# Redesigning a minibinder against a Paenibacillus glutaredoxin domain

The target, a glutaredoxin domain-containing protein from Paenibacillus: MENVIVYTSNNCPHCKQVKGYLTEQGIGFEERNIETNDEFAQQVWDMGVRAVPLTIIGEHRILGMNKLQFNKALNPEA

The starting design, a 71-residue minibinder: PPKRRVRILVLYYDYENGGEEEGGEDNYNNLVYFDPYDVDADEDELRRILREIRYYYRRKKIPFRIRVLYQ

Folding the sequences together gives this model.
């Protein structure tokens, strides 16, 4: 099972691009906006990450918009 | 004076040479970075802390904004 989480912020064009990409691929995701809940920023920080968008797909942690990394995470045999 | 636990979130772009204008792909490095600050402060202390944060980030010469989250 692949739970997809996207950590975002307000005024974030690259967050919008990630969400658009996943929607185009037909992939459901949970959005966690770091500005609405202090726990979300802490979760990103605890992963050693200092920026958004951060996408979690299984064991994959994808920072920013990177179609090659998304393809690998969504097609683990590749 | 009563103190409150607050998280101050400073958000800034890694804005470097308008990468979107130079790139042809949607895979850009324009991330939104954030620096969290957790403080226990009354209203006067919070105002002072925010002033110091604004001074620090202005010296970096990067556009930023501040979000205060009460806990």
């Amino acid at each position: 099972m692949e739970n997809v989480i996207v950590y975002t912020s307000n005024n974030c064009p690259h967050c919008k691009q990630v969400k658009g990409y996943l929607t185009e691929q037909g992939i459901g995701f949970e959005e966690r906006n770091i500005e609405t809940n202090d726990e979300f920023a802490q979760q990103v920080w605890d992963m050693g990450v200092r920026a958004v968008p951060l996408t979690i797909i299984g064991e994959h942690r994808i920072l920013g918009m990177n179609k090659l990394q998304f393809n690998k995470a969504l097609n683990p045999e590749a | 004076p009563p103190k409150r636990r607050v998280r101050i979130l400073v958000l800034y772009y890694d804005y470097e040479n308008g990468g979107e204008e130079e790139g042809g792909e949607d895979n850009y490095n324009n991330l939104v970075y954030f620096d969290p600050y957790d403080v226990d402060a009354d209203e006067d202390e919070l105002r002072r802390i925010l002033r110091e944060i604004r001074y620090y980030y202005r010296r970096k010469k990067i556009p930023f904004r501040i979000r205060v989250l009460y806990q």

The starting binder met the target with three strands and their neighboring loops. Binder V32 and F34 made main-chain hydrogen bonds with target V52 and R50, respectively, and the F34 ring lay among target I34, A41, V44, W45, R50 and A51. On one side, binder N30 and L31 reached target H14, A51 and L63. Elsewhere, binder R7, R65 and R67 faced a polar surface that included target N10, E35, D38 and Q42.

All structures and effects here were computed by structure prediction, and none was measured. Each trial was made on the baseline, meaning the best design up to that point, and compared with it.

## Trial 1: N27D

In predicted binding, the N27D variant was essentially unchanged. Binder N27, in a loop, had rested against target M65, whereas the aspartate found no lasting partner. Nearby, binder N30 gained a backbone hydrogen bond to target H14. Either the M65 contact was worth little or the new bond made up for it. The starting design remained the baseline.

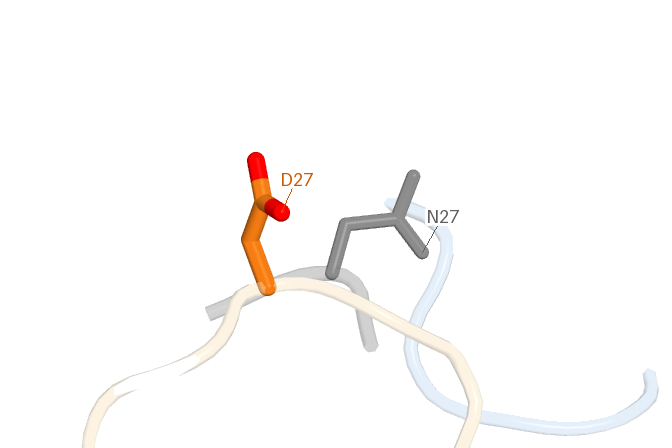
N27D, with the old binder laid onto the new pose and no target residue near enough to draw; close-ups show old side chains in gray, new ones in orange and target residues in blue. Dashes in these pictures mark polar contacts in a single prediction; some don't hold up in repeat predictions, and the text doesn't count them.

## Trial 2: P36L

The binder carrying P36L outperformed the baseline in modelled binding. The proline, in the second strand, had touched only target W45, while leucine reached Q42 as well. Binder R7 lost its hydrogen bond to the target D38 backbone, and binder F34 lost contact with target A41. Leucine probably compensated by covering more of the target helix, and it also suits a strand better than proline does. P36L was carried forward.

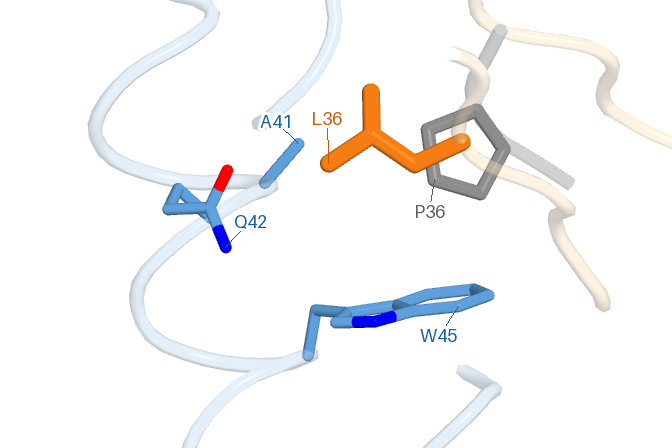
P36L with target A41, Q42 and W45.

## Trial 3: V32F+F34V

On this prediction, V32F+F34V would make binding far weaker. Binder V32 had sat against target C12 and V52 in the starting design, F34 had filled the hydrophobic patch around target V44 and W45, and both had paired with the target backbone. The variant could not be placed reliably, so its contacts were unknown. Crowding at position 32, an underfilled patch at 34, or both could have been responsible. The pair was dropped.

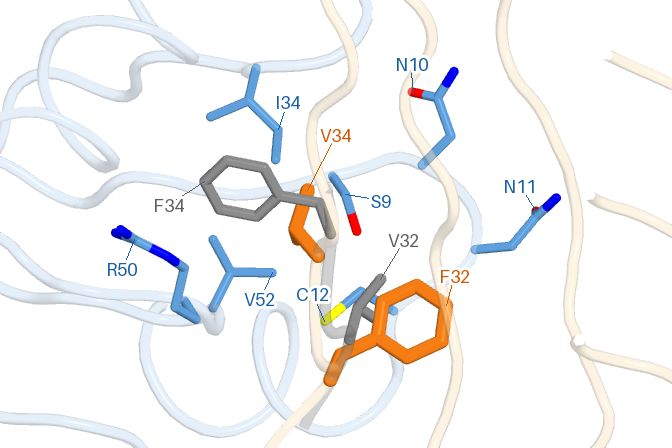
V32F+F34V with target S9, N10, N11, C12, I34, R50 and V52.

## Trial 4: L9M+F34I

Predicted affinity fell steeply from the baseline after L9M+F34I. Binder L9, in the first strand, had lain against target I34 and E35, next to the patch occupied by binder F34. Again, no dependable pose emerged. Isoleucine is hydrophobic, but it is β-branched and lacks the reach and flat face of phenylalanine. That made F34I the natural suspect, although L9M could not be cleared. Neither was kept.

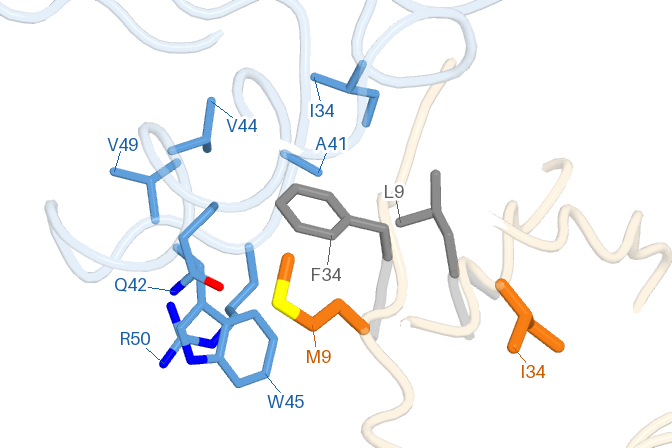
L9M+F34I laid onto the earlier design's pose, with target I34, A41, Q42, V44, W45, V49 and R50.

## Trial 5: N30G+L31M

In computed binding, the N30G+L31M variant was improved. In this binder loop, N30 had leaned on target H14, and glycine instead made a main-chain hydrogen bond with it. Binder L31 had touched target A51 and L63, whereas methionine extended across H14, V52, L63 and G64. Binder Y28 also came against target P13.

Glycine may have let the loop settle closer, while the flexible methionine may have followed the surface better than a branched leucine. Their contributions could not be separated, and both entered the baseline.

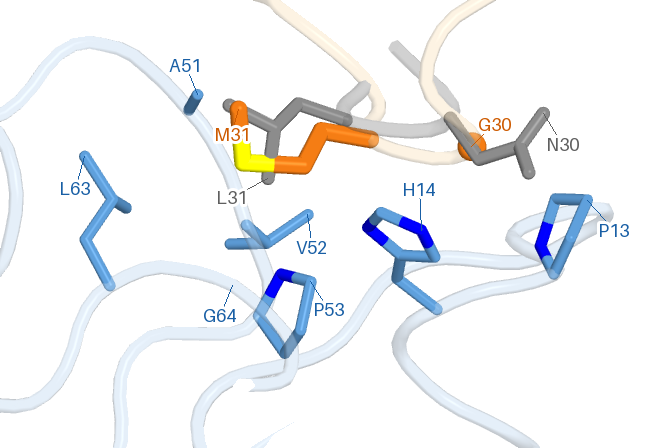
N30G+L31M with target P13, H14, A51, V52, P53, L63 and G64.

## Trial 6: M31L+R65Q

With M31L+R65Q, the binder was predicted to underperform the baseline. The restored leucine retreated to target A51 and L63, and binder G30 lost its main-chain bond to target H14. In the third strand, binder R65 had made a salt bridge with target E35 and a hydrogen bond to the N10 backbone; the shorter, neutral glutamine only grazed target N11. Either set of losses could have explained the decline, so M31 and R65 both stayed.

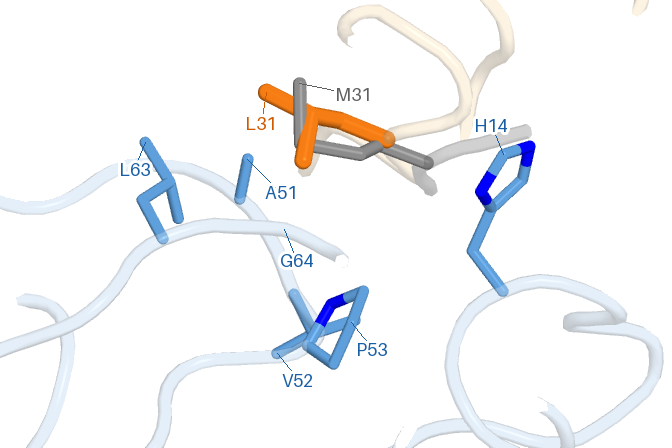
M31L with target H14, A51, V52, P53, L63 and G64.

## Trial 7: Y33F

By this calculation, Y33F would make little difference to binding. Either ring at this second-strand position lay against target A51, suggesting that the tyrosine hydroxyl added little. The contact between binder Y28 and target P13 disappeared without evident cost. The baseline kept its tyrosine.

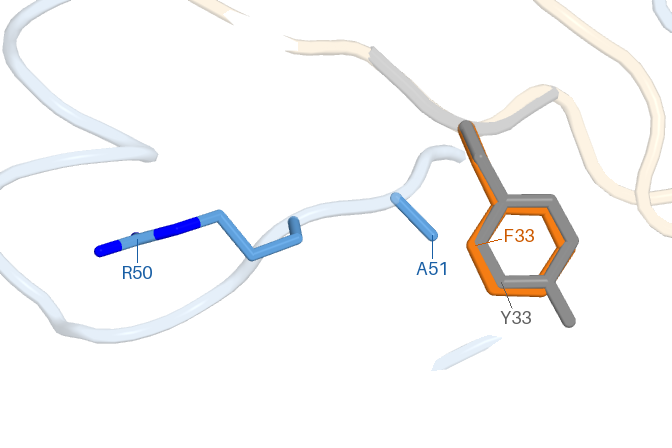
Y33F with target R50 and A51.

## Trial 8: R7L+V32W

Modelled affinity dropped far below the baseline following R7L+V32W. Binder R7, in the first strand, had formed a salt bridge with target D38 and a hydrogen bond to Q42. Leucine still touched D38 but could make neither bond. Tryptophan at binder position 32 kept the contact with target C12 and the main-chain bond to V52, and added a hydrogen bond to the target N11 backbone.

However, binder Y13 lost its own bond to that backbone, and binder Y28 and G30 lost their interactions with target P13 and H14. The bulky indole may have displaced the surrounding loops, but its effect could not be separated from the loss of the arginine. Both changes were discarded.

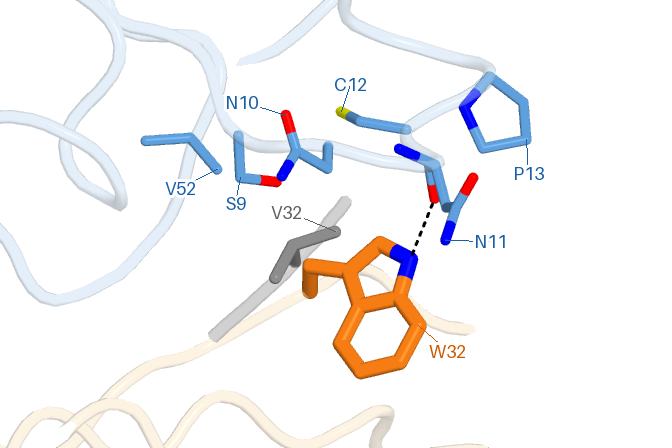
V32W with target S9, N10, N11, C12, P13 and V52.

## Trial 9: N27D

As for predicted binding, N27D left this newer baseline about where it was. Binder N27 by now had no persistent target contact, and the aspartate merely brushed target H14. There was apparently little to gain or lose, and the change was not adopted.

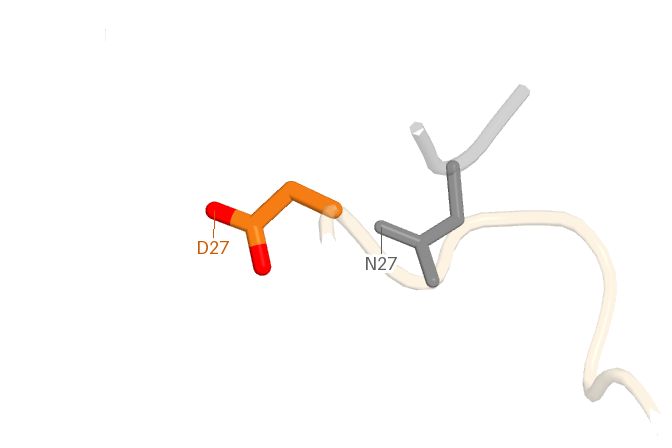
N27D, with the old binder laid onto the new pose and no target residue close enough to show.

## Trial 10: N29Y+Y33W

The binder bearing N29Y+Y33W fell short of the baseline in computed binding. Binder N29, in the loop, had made a backbone hydrogen bond to target H14, while the tyrosine held no stable contact. Tryptophan at binder position 33 touched target R50 in addition to A51. The lost loop bond may have outweighed that wider contact, or the larger ring may itself have fitted poorly. The pair was set aside.

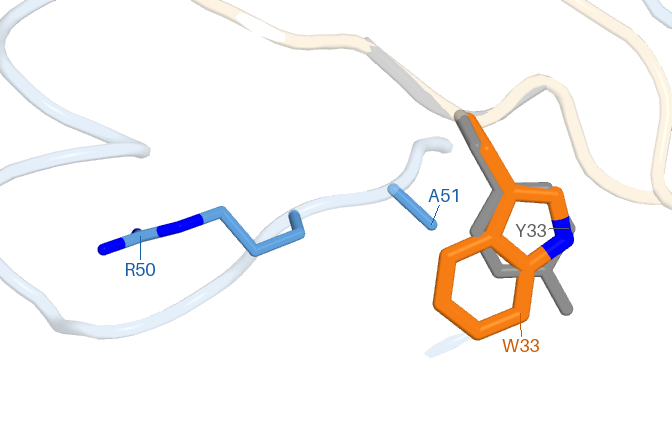
Y33W with target R50 and A51.

## Trial 11: R7G+F34V

The prediction was that R7G+F34V would weaken binding greatly. Glycine removed the binder side chain that had bonded to target D38 and Q42, and valine replaced the ring that had spanned the patch from target I34 to W45. No trustworthy pose remained to inspect. The result echoed the earlier F34 replacements, though this one too came with a second change. The baseline stood.

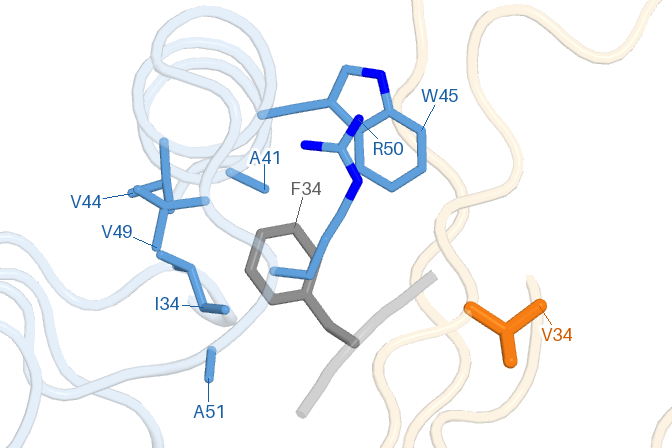
F34V laid onto the earlier design's pose, with target I34, A41, V44, W45, V49, R50 and A51.

## Trial 12: L36Y

Expected affinity decreased sharply with L36Y. In the baseline, binder L36 nestled against target A41, Q42 and W45, but tyrosine retained only W45. Binder Y28 also left target P13, although that had seemed harmless with Y33F. Since leucine had beaten proline too, this spot on the helix appeared to suit a medium aliphatic side chain, with a long, rigid ring unable to tuck in. Leucine was retained.

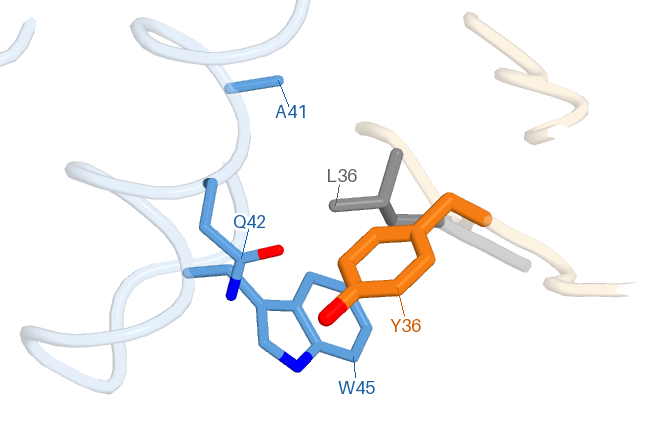
L36Y with target A41, Q42 and W45.

## Trial 13: E21R

In modelled binding, the E21R variant was about the same as the baseline. Neither glutamate nor arginine at this binder loop position engaged the target consistently, which probably explained why reversing the charge mattered so little. Binder Y28 again slipped off target P13. The change was not taken up from this trial.

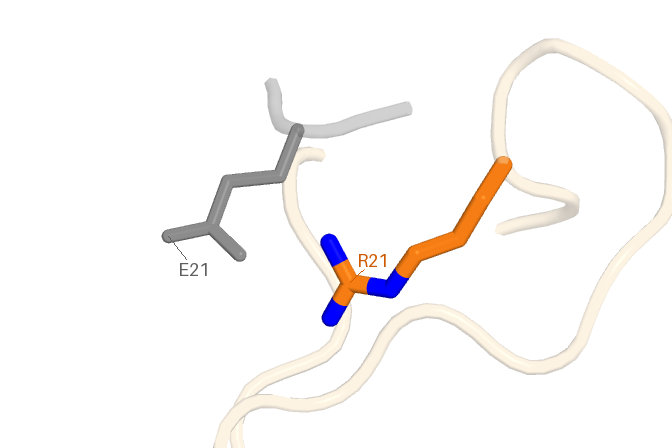
E21R, with the old binder laid onto the new pose and no target residue within drawing range.

## Trial 14: L69S

The L69S binder surpassed the baseline in predicted binding. Leucine, in the third strand, had presented a nonpolar side chain to the charged target D38. Serine kept the contact and added a hydrogen bond, plausibly a better match for an aspartate. Binder L9 also shifted, leaving target E35 and gaining A41. L69S joined the baseline.

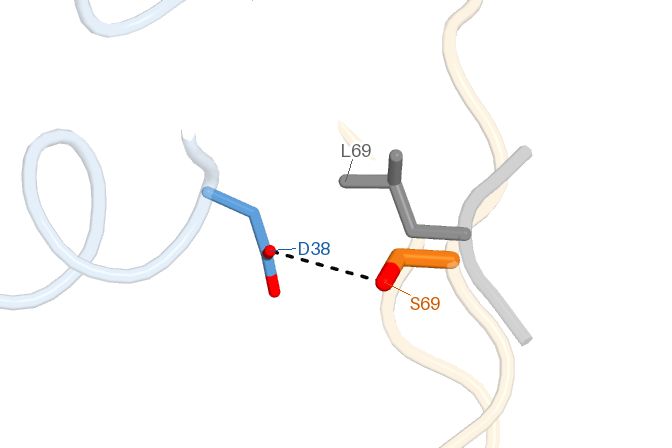
L69S with target D38.

## Trial 15: E21R+D35R

On this prediction, E21R+D35R would strengthen binding. Binder position 21 still had no regular partner on the target. In the second strand, binder D35 had only skimmed target W45, whereas arginine lay against it. A salt bridge between binder R7 and target E39 was lost.

Because E21R alone had been neutral on the preceding baseline, D35R was the likely source of the gain. Arginine can lay its long chain and guanidinium group against an indole, so a cation–π interaction was a reasonable inference. Both changes were carried forward.

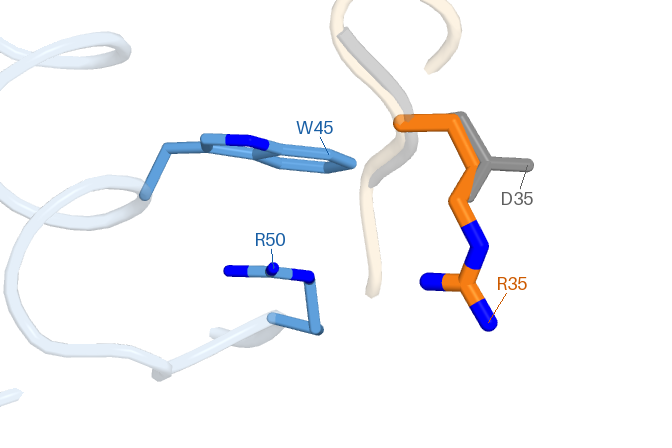
D35R with target W45 and R50.

## Trial 16: N27D

Computed affinity was maintained after N27D. On this baseline, neither asparagine nor aspartate at the binder's position 27 made a sustained target contact, consistent with the earlier neutral results there. The asparagine stayed.

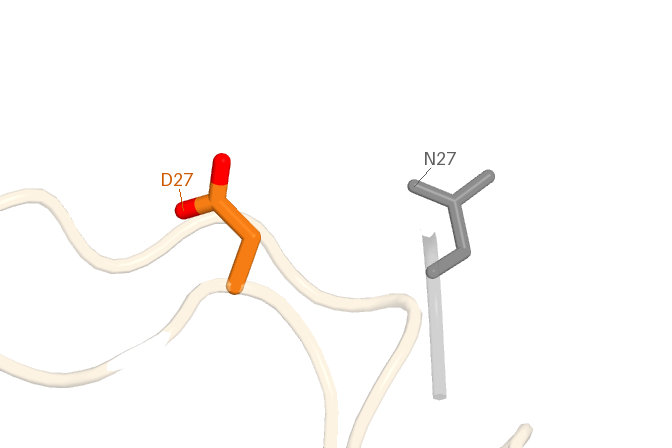
N27D, with the old binder laid onto the new pose and no target residue near enough to appear.

## The best design: E21R+N30G+L31M+D35R+P36L+L69S

The best design was the one from trial 15. It was predicted to bind far better than the start, and its interface was modelled with confidence.

Its sequence: PPKRRVRILVLYYDYENGGEREGGEDNYNGMVYFRLYDVDADEDELRRILREIRYYYRRKKIPFRIRVSYQ

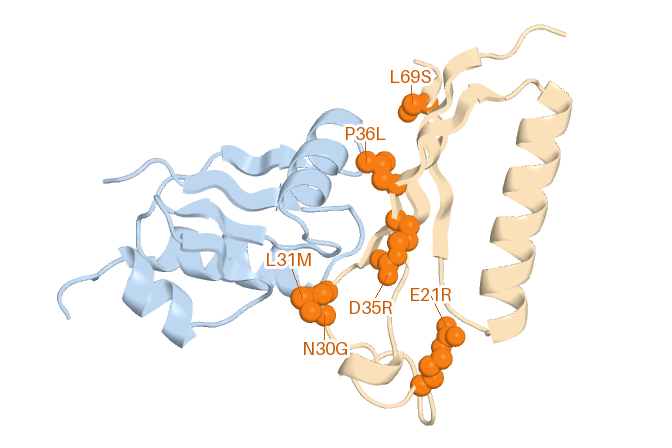
The whole final complex, with the target in pale blue, the binder in pale orange and the side chains that differ from the start as orange spheres.

## What this target wants from a binder

The predictions favored a binder that paired its backbone with target V52 and R50 through positions 32 and 34, with a compact valine at 32 and phenylalanine at 34 filling the patch around target I34, V44 and W45. Every variant with valine or isoleucine at 34, or an aromatic residue at 32, fared far worse. Those substitutions looked best avoided, although none was tested alone.

Beside that core, the target helix bearing A41, Q42 and W45 was best served by leucine at binder position 36, where proline was poorer and tyrosine much poorer. Arginine at binder position 35 probably helped by covering target W45. In the binder loop, the predictions favored G30 together with M31, bonding to target H14 and reaching L63 and G64.

The target's acidic surface suited polar partners. Serine beat leucine at binder position 69, opposite target D38. The best design also kept binder R7 against target D38, and binder R65 and R67 against target E35. Variants lacking R7 or R65 declined, always alongside another change. By contrast, the changes tried alone at binder positions 21 and 27, and removal of the hydroxyl at 33, made little predicted difference.